Mutating an antibody against a PqqD family protein

The target is an HPr-rel-A system PqqD family protein from Burkholderiales, or possibly one domain of it. The site spans several helices and nearby loops, one of them acidic.

Target sequence: MQYAFNSSRFALRGWIGHGGVVYDDADSALYEVSESAFQLLSLLKDRVNHSPDQSGQTTAQTAAHLAGLLIGETPEDTDIALVSSVLDDLRTMGVVTCRSA

Starting antibody Fv: VH: QVQLVQSGAEVKKPGSSVKVSCKASGGTFGQGGASWVRQAPGQGLEYLGYILPVLDLVRYNQKFKGRVTITADKSTSTAYMELSSLRSEDTAVYYCARSKVDPDEPNSYLYWGQGTMVTVSS VL: DVVMTQSPLSLPVTLGQPASISCRSSQSLLSSDGYYALYWFQQRPGQSPRRLIYKASNRASGVPDRFSGSGSGTDFTLKISRVEAEDVGVYYCMQVTQNPHTFGQGTKLEIK

Predicted starting complex, target first:
Amino acid sequence: MQYAFNSSRFALRGWIGHGGVVYDDADSALYEVSESAFQLLSLLKDRVNHSPDQSGQTTAQTAAHLAGLLIGETPEDTDIALVSSVLDDLRTMGVVTCRSA
Amino acid sequence: QVQLVQSGAEVKKPGSSVKVSCKASGGTFGQGGASWVRQAPGQGLEYLGYILPVLDLVRYNQKFKGRVTITADKSTSTAYMELSSLRSEDTAVYYCARSKVDPDEPNSYLYWGQGTMVTVSS
Amino acid sequence: DVVMTQSPLSLPVTLGQPASISCRSSQSLLSSDGYYALYWFQQRPGQSPRRLIYKASNRASGVPDRFSGSGSGTDFTLKISRVEAEDVGVYYCMQVTQNPHTFGQGTKLEIK
Repeated sequence: MQYAFNSSRFALRGWIGHGGVVYDDADSALYEVSESAFQLLSLLKDRVNHSPDQSGQTTAQTAAHLAGLLIGETPEDTDIALVSSVLDDLRTMGVVTCRSA
Repeated sequence: QVQLVQSGAEVKKPGSSVKVSCKASGGTFGQGGASWVRQAPGQGLEYLGYILPVLDLVRYNQKFKGRVTITADKSTSTAYMELSSLRSEDTAVYYCARSKVDPDEPNSYLYWGQGTMVTVSS
Repeated sequence: DVVMTQSPLSLPVTLGQPASISCRSSQSLLSSDGYYALYWFQQRPGQSPRRLIYKASNRASGVPDRFSGSGSGTDFTLKISRVEAEDVGVYYCMQVTQNPHTFGQGTKLEIK
């Protein structure tokens, strides 16, 4: 399962450590997101901006990869499950999209 | 650039507790996790545990059998390590190290504090 | 626990000559993302540890290019192409694949 920030519909605003909001451009609404959701969305948004077309195959944006970036080391299965839960909540809101890896 | 400043040296009696602080200032304020590592005089490095506040995640080296408690205060960007039931073998320099959250790769143990000498003597 | 074994433990080197430090782990350090979660640190006398190499072969920012890391699986090497006086200190490998994170015993590099 690979996740991407739905930048065509949502804009992310906030500061790390202070939390954030997503602006839904389709219905002109603001939604608060948790600090963990904000940091995950920031990672996904920065990935789009810094990795346009690399020789690397599919850029890994799985829950495992994102958990590793937050932790700074190899994640355990429980870390991956926690990150997956946050990402799936965001997917239910439409803020992230996903496809099979 | 991130700087990590630790609390000052402490002299403790066996059986007491010590709480060491590690305050981050500068660039990546509030990012990443914090690890605690100690070094007894003339010895190597030993990992104590890790905290990632954004996920409410804390991990410990089980060797310490619940004597270590790691916490953080997000509002002050400060991590804490408390070691209880001190023994003479706990005499060491205690270091904090912090990761950077990097969109391209995992990036742990990047920033290190200056160390805090804890001396346990009767 | 993953056991990390360094050799040599003491490494006297003539200034300007190469140095090589070996680190062996008791199990593979391959992460699920396909990189080796092996770090090298330098600790100069009286100082905090400093990260030299991450992911087995990536040089940390500000680390001179005379330092290089290599290896895979369970066998890893730190090389210094030309030792300088400022390289005196203790070098540690560390794995971060499993809790607890574990260090090698350290290799003390000295100038002859």

The structures and binding effects that follow, however believable, are computed and not measured. Antibody residues are labelled VH or VL and numbered sequentially along each chain; unlabelled residues are the target's. Each mutant is compared with its parent, the best design so far.

Q: What happens if we change VH Asp102 to Tyr in CDR-H3?

A: Predicted binding is weaker. The aspartate only grazes Leu43 and Leu69, and the mutant cannot be placed reliably, so contacts do not explain the loss.

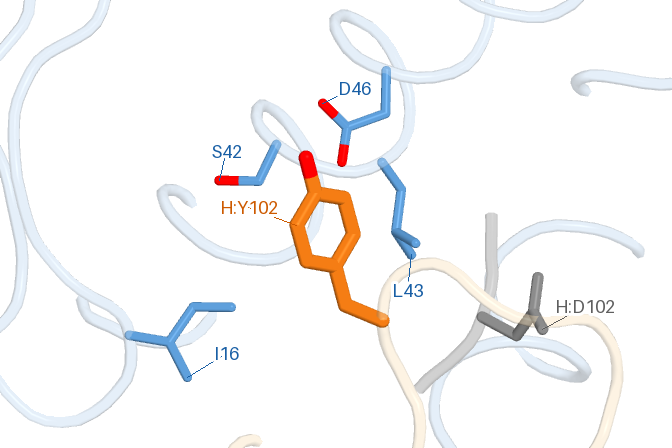
VH Asp102 (gray) to Tyr (orange), overlaid on the parent's pose, with target Ile16, Ser42, Leu43 and Asp46 in blue. The close-ups each come from a single predicted structure, whose polar contacts are dashed; a bond that most other predictions lack is treated as absent in the text.

Q: What about VH Tyr109 to Arg, in the same loop?

A: The calculation strongly disfavors it. The tyrosine brushes Glu73, which might seem to invite a positive charge, but the mutant finds no convincing pose. Perhaps the ring supports the antibody loop.

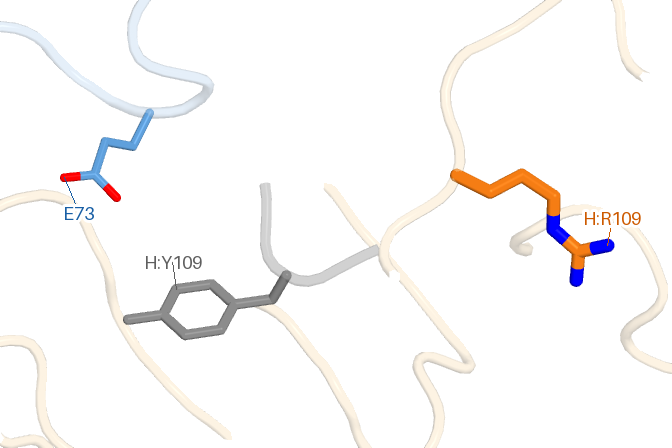
VH Tyr109 to Arg, overlaid on the parent's pose near Glu73.

Q: How does VL Thr97 to Leu, in CDR-L3, fare?

A: Expected affinity is about the same. Leucine rests against Thr74, which threonine hardly reaches, but VL Asp33 loses its hydrogen bond to His65. The two effects may cancel.

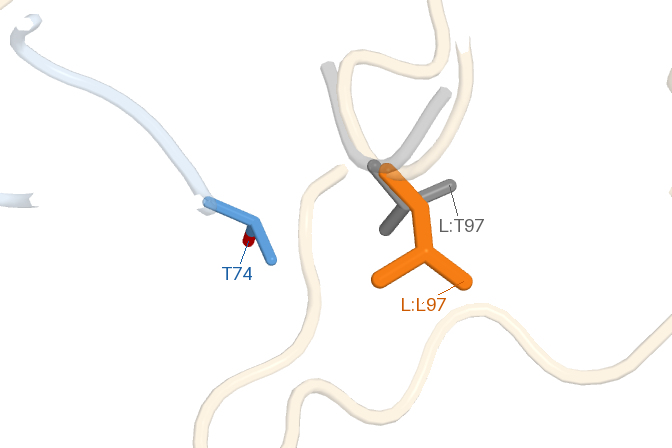
VL Thr97 to Leu, beside Thr74.

Q: Suppose we pair VH Thr28 to Asn, in CDR-H1, with VL Val96 to Thr, in CDR-L3?

A: The pair is expected to enhance affinity, and this mutant becomes the parent. Neither residue at VH 28 makes steady contact. Threonine keeps valine's branched shape and its packing on Glu73 while adding a hydrogen bond to it. That is a plausible cause, though the mutations are tested together.

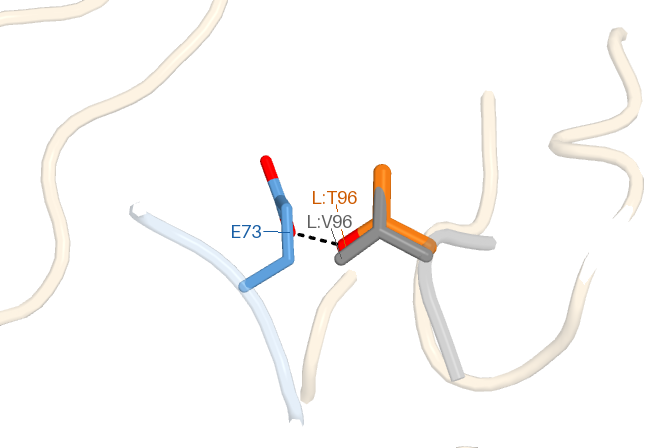
VL Val96 to Thr, beside Glu73.

Q: And VH Pro106 to Tyr, in CDR-H3?

A: It outperforms the parent in silico and is carried forward. Proline covers Leu69 and Gly72, while the larger ring also reaches Gly68, Glu73 and Thr74. This broader coverage probably helps, as may a new hydrogen bond from VL Asp33 to Thr74.

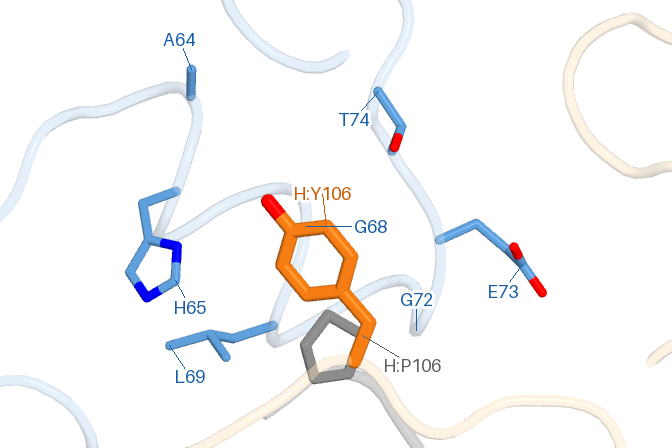
VH Pro106 to Tyr, with Gly68, Leu69, Gly72, Glu73 and Thr74.

Q: What does VL Ala37 to Leu do in CDR-L1?

A: By the model, this mutant is much less likely to bind. Alanine has no steady contact, and leucine merely skims Gly72 and Glu73. Other contacts to Glu73 appear, but VH Tyr50 loses its hydrogen bond to Ile71 and VH Tyr106 leaves Thr74, suggesting that the bulk disturbs the fit.

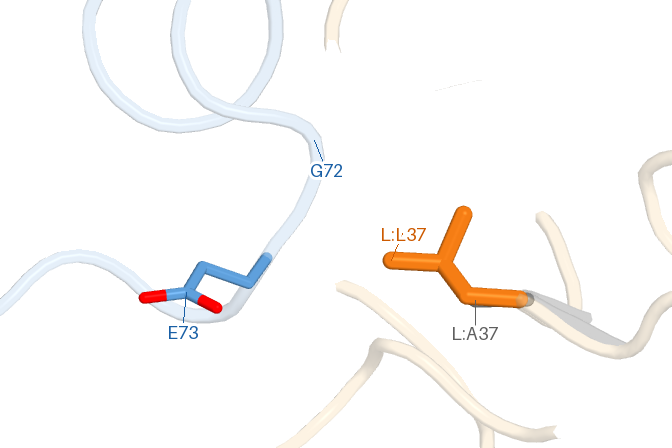
VL Ala37 to Leu near Gly72 and Glu73, with the parent overlaid on the mutant's pose.

Q: What if we combine VH Asp104 to His, in CDR-H3, with VL Tyr39 to Arg, in CDR-L1?

A: Predicted binding hardly changes, so the parent stays. Histidine packs against His50, which aspartate only brushes. Arginine trades tyrosine's hydrogen bond to Glu73 for one to the Gly72 backbone, and two VL hydrogen bonds to Thr74 disappear. Gains and losses seem to balance.

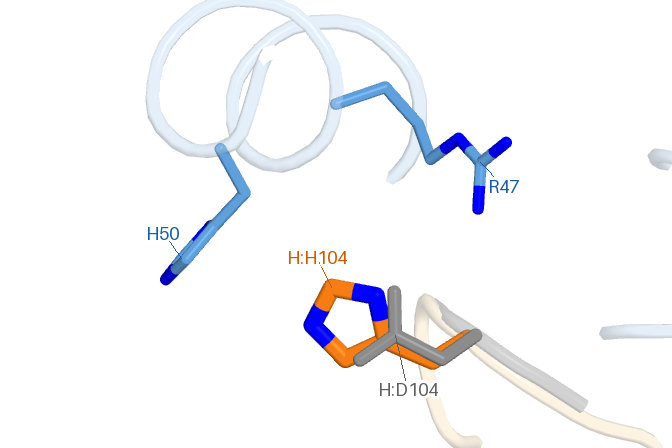
VH Asp104 to His, with Arg47 and His50.

Q: How about VH Pro103 to Leu, in CDR-H3?

A: This is expected to reduce affinity sharply. Proline lies against Asp46, and its backbone hydrogen-bonds to Arg47. The mutant has no dependable pose, possibly because the loop needs proline's rigidity.

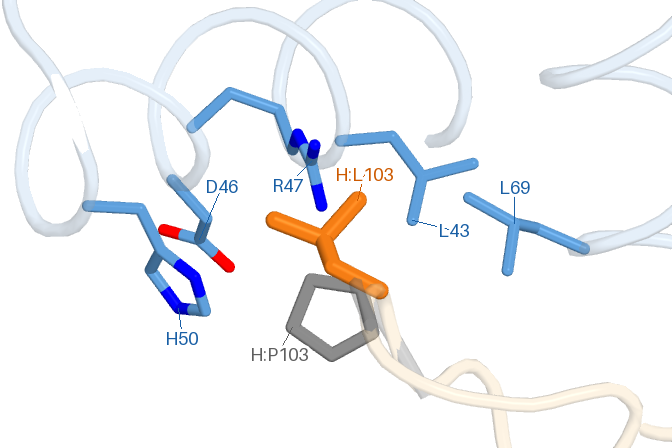
VH Pro103 to Leu, with Leu43, Asp46, Arg47, His50 and Leu69.

Q: What follows from VH Gly33 to Ile, in CDR-H1?

A: The mutant underperforms badly in silico. Glycine just reaches Leu70, whereas isoleucine packs against Ile71. The pose shifts, however, and VH Tyr50, VH Leu52 and VH Leu55 lose contacts with Ile71 or Leu70. There appears to be little spare room here.

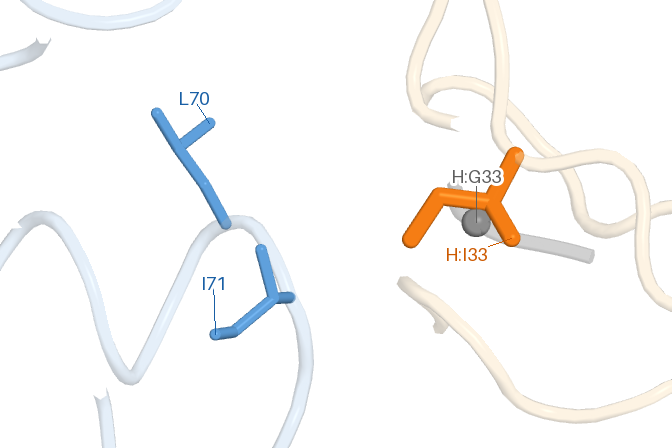
VH Gly33 to Ile, with Leu70 and Ile71.

Q: In CDR-H2, what comes of VH Val54 to His plus VH Leu57 to Val?

A: Predicted binding is far weaker. Histidine retains Gln39 but gives up Glu35 and Ser36, while the shorter side chain at VH 57 nearly loses Asp79. Contacts to Thr74 go too. Either mutation could be responsible.

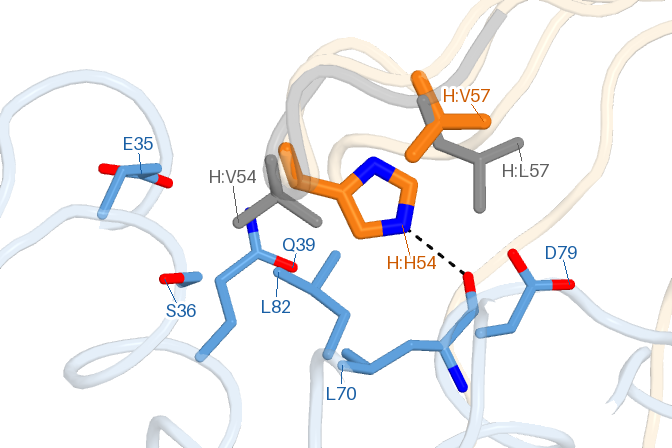
VH Val54 to His and VH Leu57 to Val, with Glu35, Ser36, Gln39, Asp79 and Leu82.

Q: What about VH Tyr50 to Ser, also in CDR-H2?

A: It is heavily disfavored by the calculation. Tyrosine both packs against Ile71 and hydrogen-bonds to its backbone. Serine also has a hydroxyl, but seems too short to use it here, and makes no lasting contact.

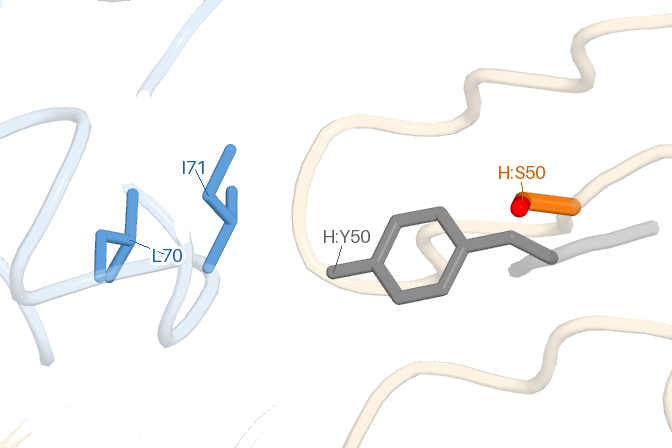
VH Tyr50 to Ser, with Leu70 and Ile71.

Q: And VH Tyr50 to His?

A: Expected affinity drops steeply. Histidine hydrogen-bonds to Glu73 instead of Ile71, and the pose moves. Taken with serine, this suggests that the position needs tyrosine's reach as well as its polar tip.

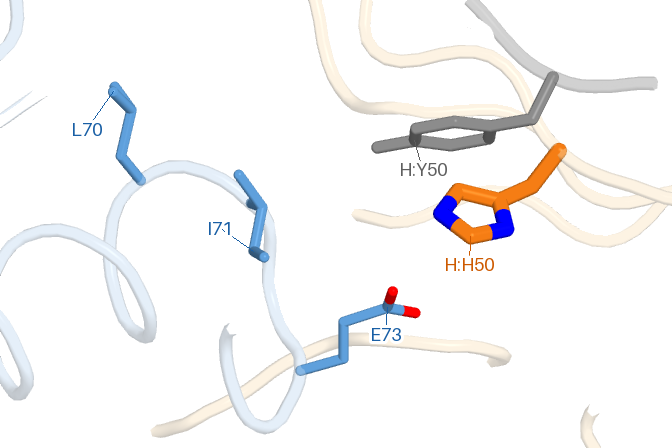
VH Tyr50 to His, with Leu70, Ile71 and Glu73.

Q: How does VH Pro103 to Thr fare?

A: It is far less likely to bind, by the model. No reliable pose emerges to compare with proline's contacts at Asp46 and Arg47. A polar and a hydrophobic replacement now both lose, which points toward a role in loop shape.

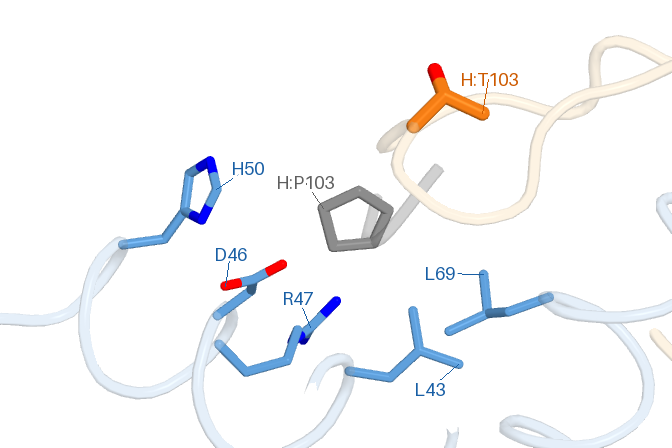
VH Pro103 to Thr, overlaid on the parent's pose near Asp46, Arg47 and His50.

Q: Suppose VH Gln31 to Leu, in CDR-H1, accompanies VH Tyr106 to Met?

A: The pair underperforms in silico. Glutamine lies against Ile16 and Gln39, but leucine only grazes the latter. Methionine lacks the ring's contacts with Leu69 and Thr74. Both positions lose coverage, so we cannot single one out.

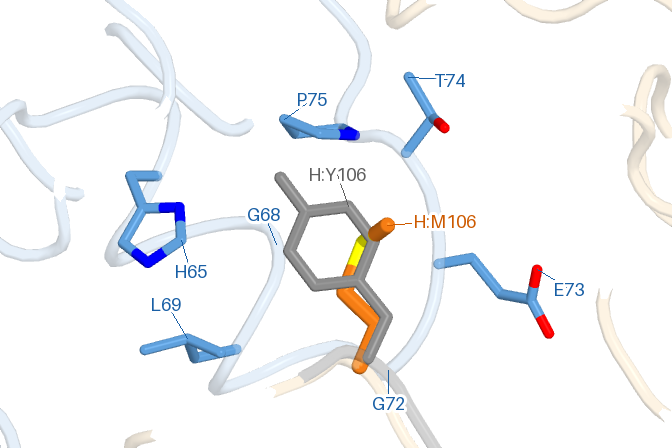
VH Tyr106 to Met, with Gly68, Leu69, Gly72, Glu73 and Thr74.

Q: What does VH Ser108 to Gln do in CDR-H3?

A: Predicted binding is much weaker. Both residues hydrogen-bond to Glu73, but glutamine bonds to the backbone of Ile71 instead of Gly72. VH Tyr106 and VL Asp33 lose contacts with Thr74, so the longer side chain may crowd this loop.

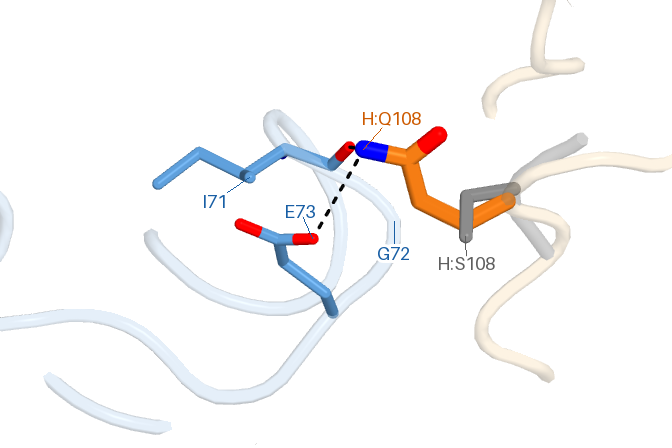
VH Ser108 to Gln, with Ile71, Gly72 and Glu73.

Q: What if we restore two starting residues, VH Tyr106 to Pro and VL Thr96 to Val?

A: This is expected to reduce affinity greatly. Proline misses Glu73 and Thr74, and valine's side chain cannot hydrogen-bond to Glu73. VH Asn28 remains, so by itself it cannot sustain the earlier gains.

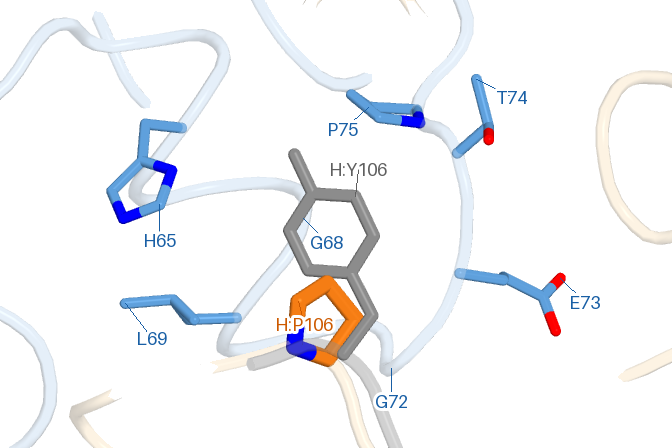
VH Tyr106 to Pro, with Gly68, Leu69, Gly72, Glu73 and Thr74.

Q: How about VH Leu52 to Ala, in CDR-H2?

A: The calculation favors it, and it becomes the parent. Alanine keeps leucine's contact with Ile71 but not Leu70. VH Leu55 now reaches Ile71, and the VH Gly30 backbone hydrogen-bonds to Gln39, although some packing is lost elsewhere. Less bulk may let the neighboring residues settle better.

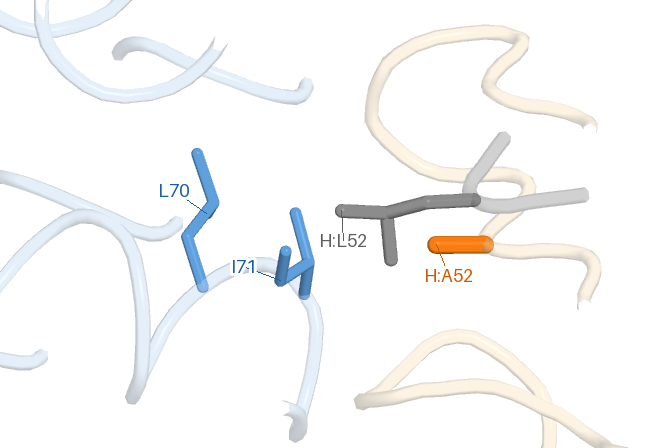
VH Leu52 to Ala, with Leu70 and Ile71.

Q: What happens with VL Ser31 to Ile, in CDR-L1?

A: It roughly ties in silico and is not kept. Isoleucine turns serine's glancing contact with Thr74 into packing, perhaps offset by VL Asp33 leaving Ala64 and Pro75 and by VH Ser99 losing its hydrogen bond to Gly72.

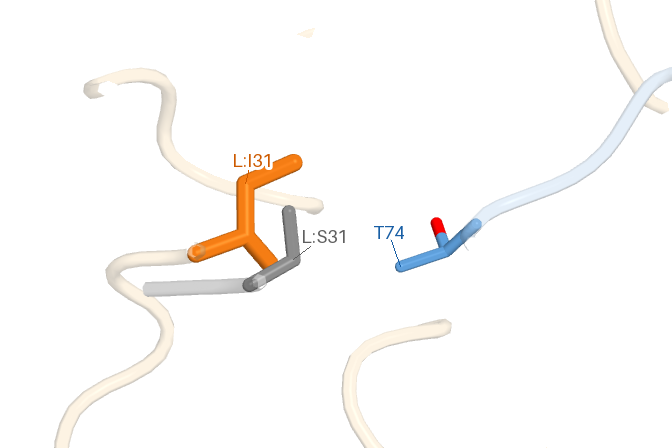
VL Ser31 to Ile, beside Thr74.

The best design carries VH Thr28 to Asn, VH Leu52 to Ala, VH Pro106 to Tyr and VL Val96 to Thr. Its predicted binding is far stronger than the starting antibody's, with moderate confidence in the modelled interface.

Final sequence: VH: QVQLVQSGAEVKKPGSSVKVSCKASGGNFGQGGASWVRQAPGQGLEYLGYIAPVLDLVRYNQKFKGRVTITADKSTSTAYMELSSLRSEDTAVYYCARSKVDPDEYNSYLYWGQGTMVTVSS VL: DVVMTQSPLSLPVTLGQPASISCRSSQSLLSSDGYYALYWFQQRPGQSPRRLIYKASNRASGVPDRFSGSGSGTDFTLKISRVEAEDVGVYYCMQTTQNPHTFGQGTKLEIK

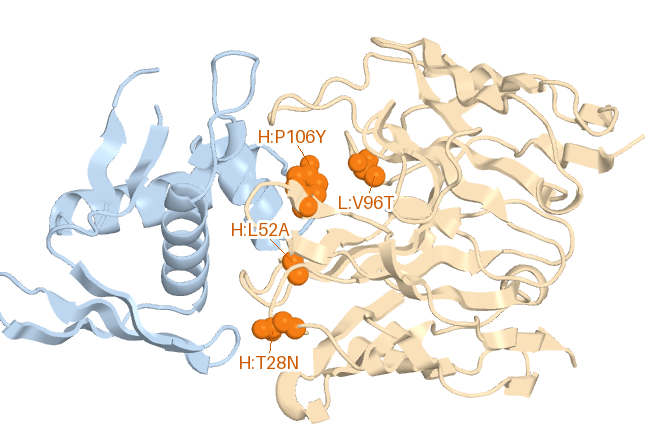
The final complex, with the target pale blue, the antibody pale orange and the mutated side chains as orange spheres.

So what does this target want? The predictions favor a close fit around Gly68 through Thr74. Tyrosine at VH 106 spreads across that stretch, tyrosine at VH 50 reaches the Ile71 backbone, and small hydroxyl residues at VH 108 and probably VL 96 meet Glu73 and Thr74. In CDR-H2, they favor alanine at VH 52, with aliphatic residues at VH 54, 55 and 57 covering Leu70 and Ile71. Proline is preferred at VH 103. Salt bridges flank the modelled interface, from VH Arg59 to Glu76 and Asp79 and from VH Asp104 to Arg47, though that aspartate may be replaceable.

The predictions disfavor added bulk at VH 33, VH 108 and VL 37, as well as tyrosine at VH 102 and arginine at VH 109. Extra hydrophobic contact with Thr74 from VL 31 or VL 97 brings no computed gain, so judge each new contact together with whatever it displaces.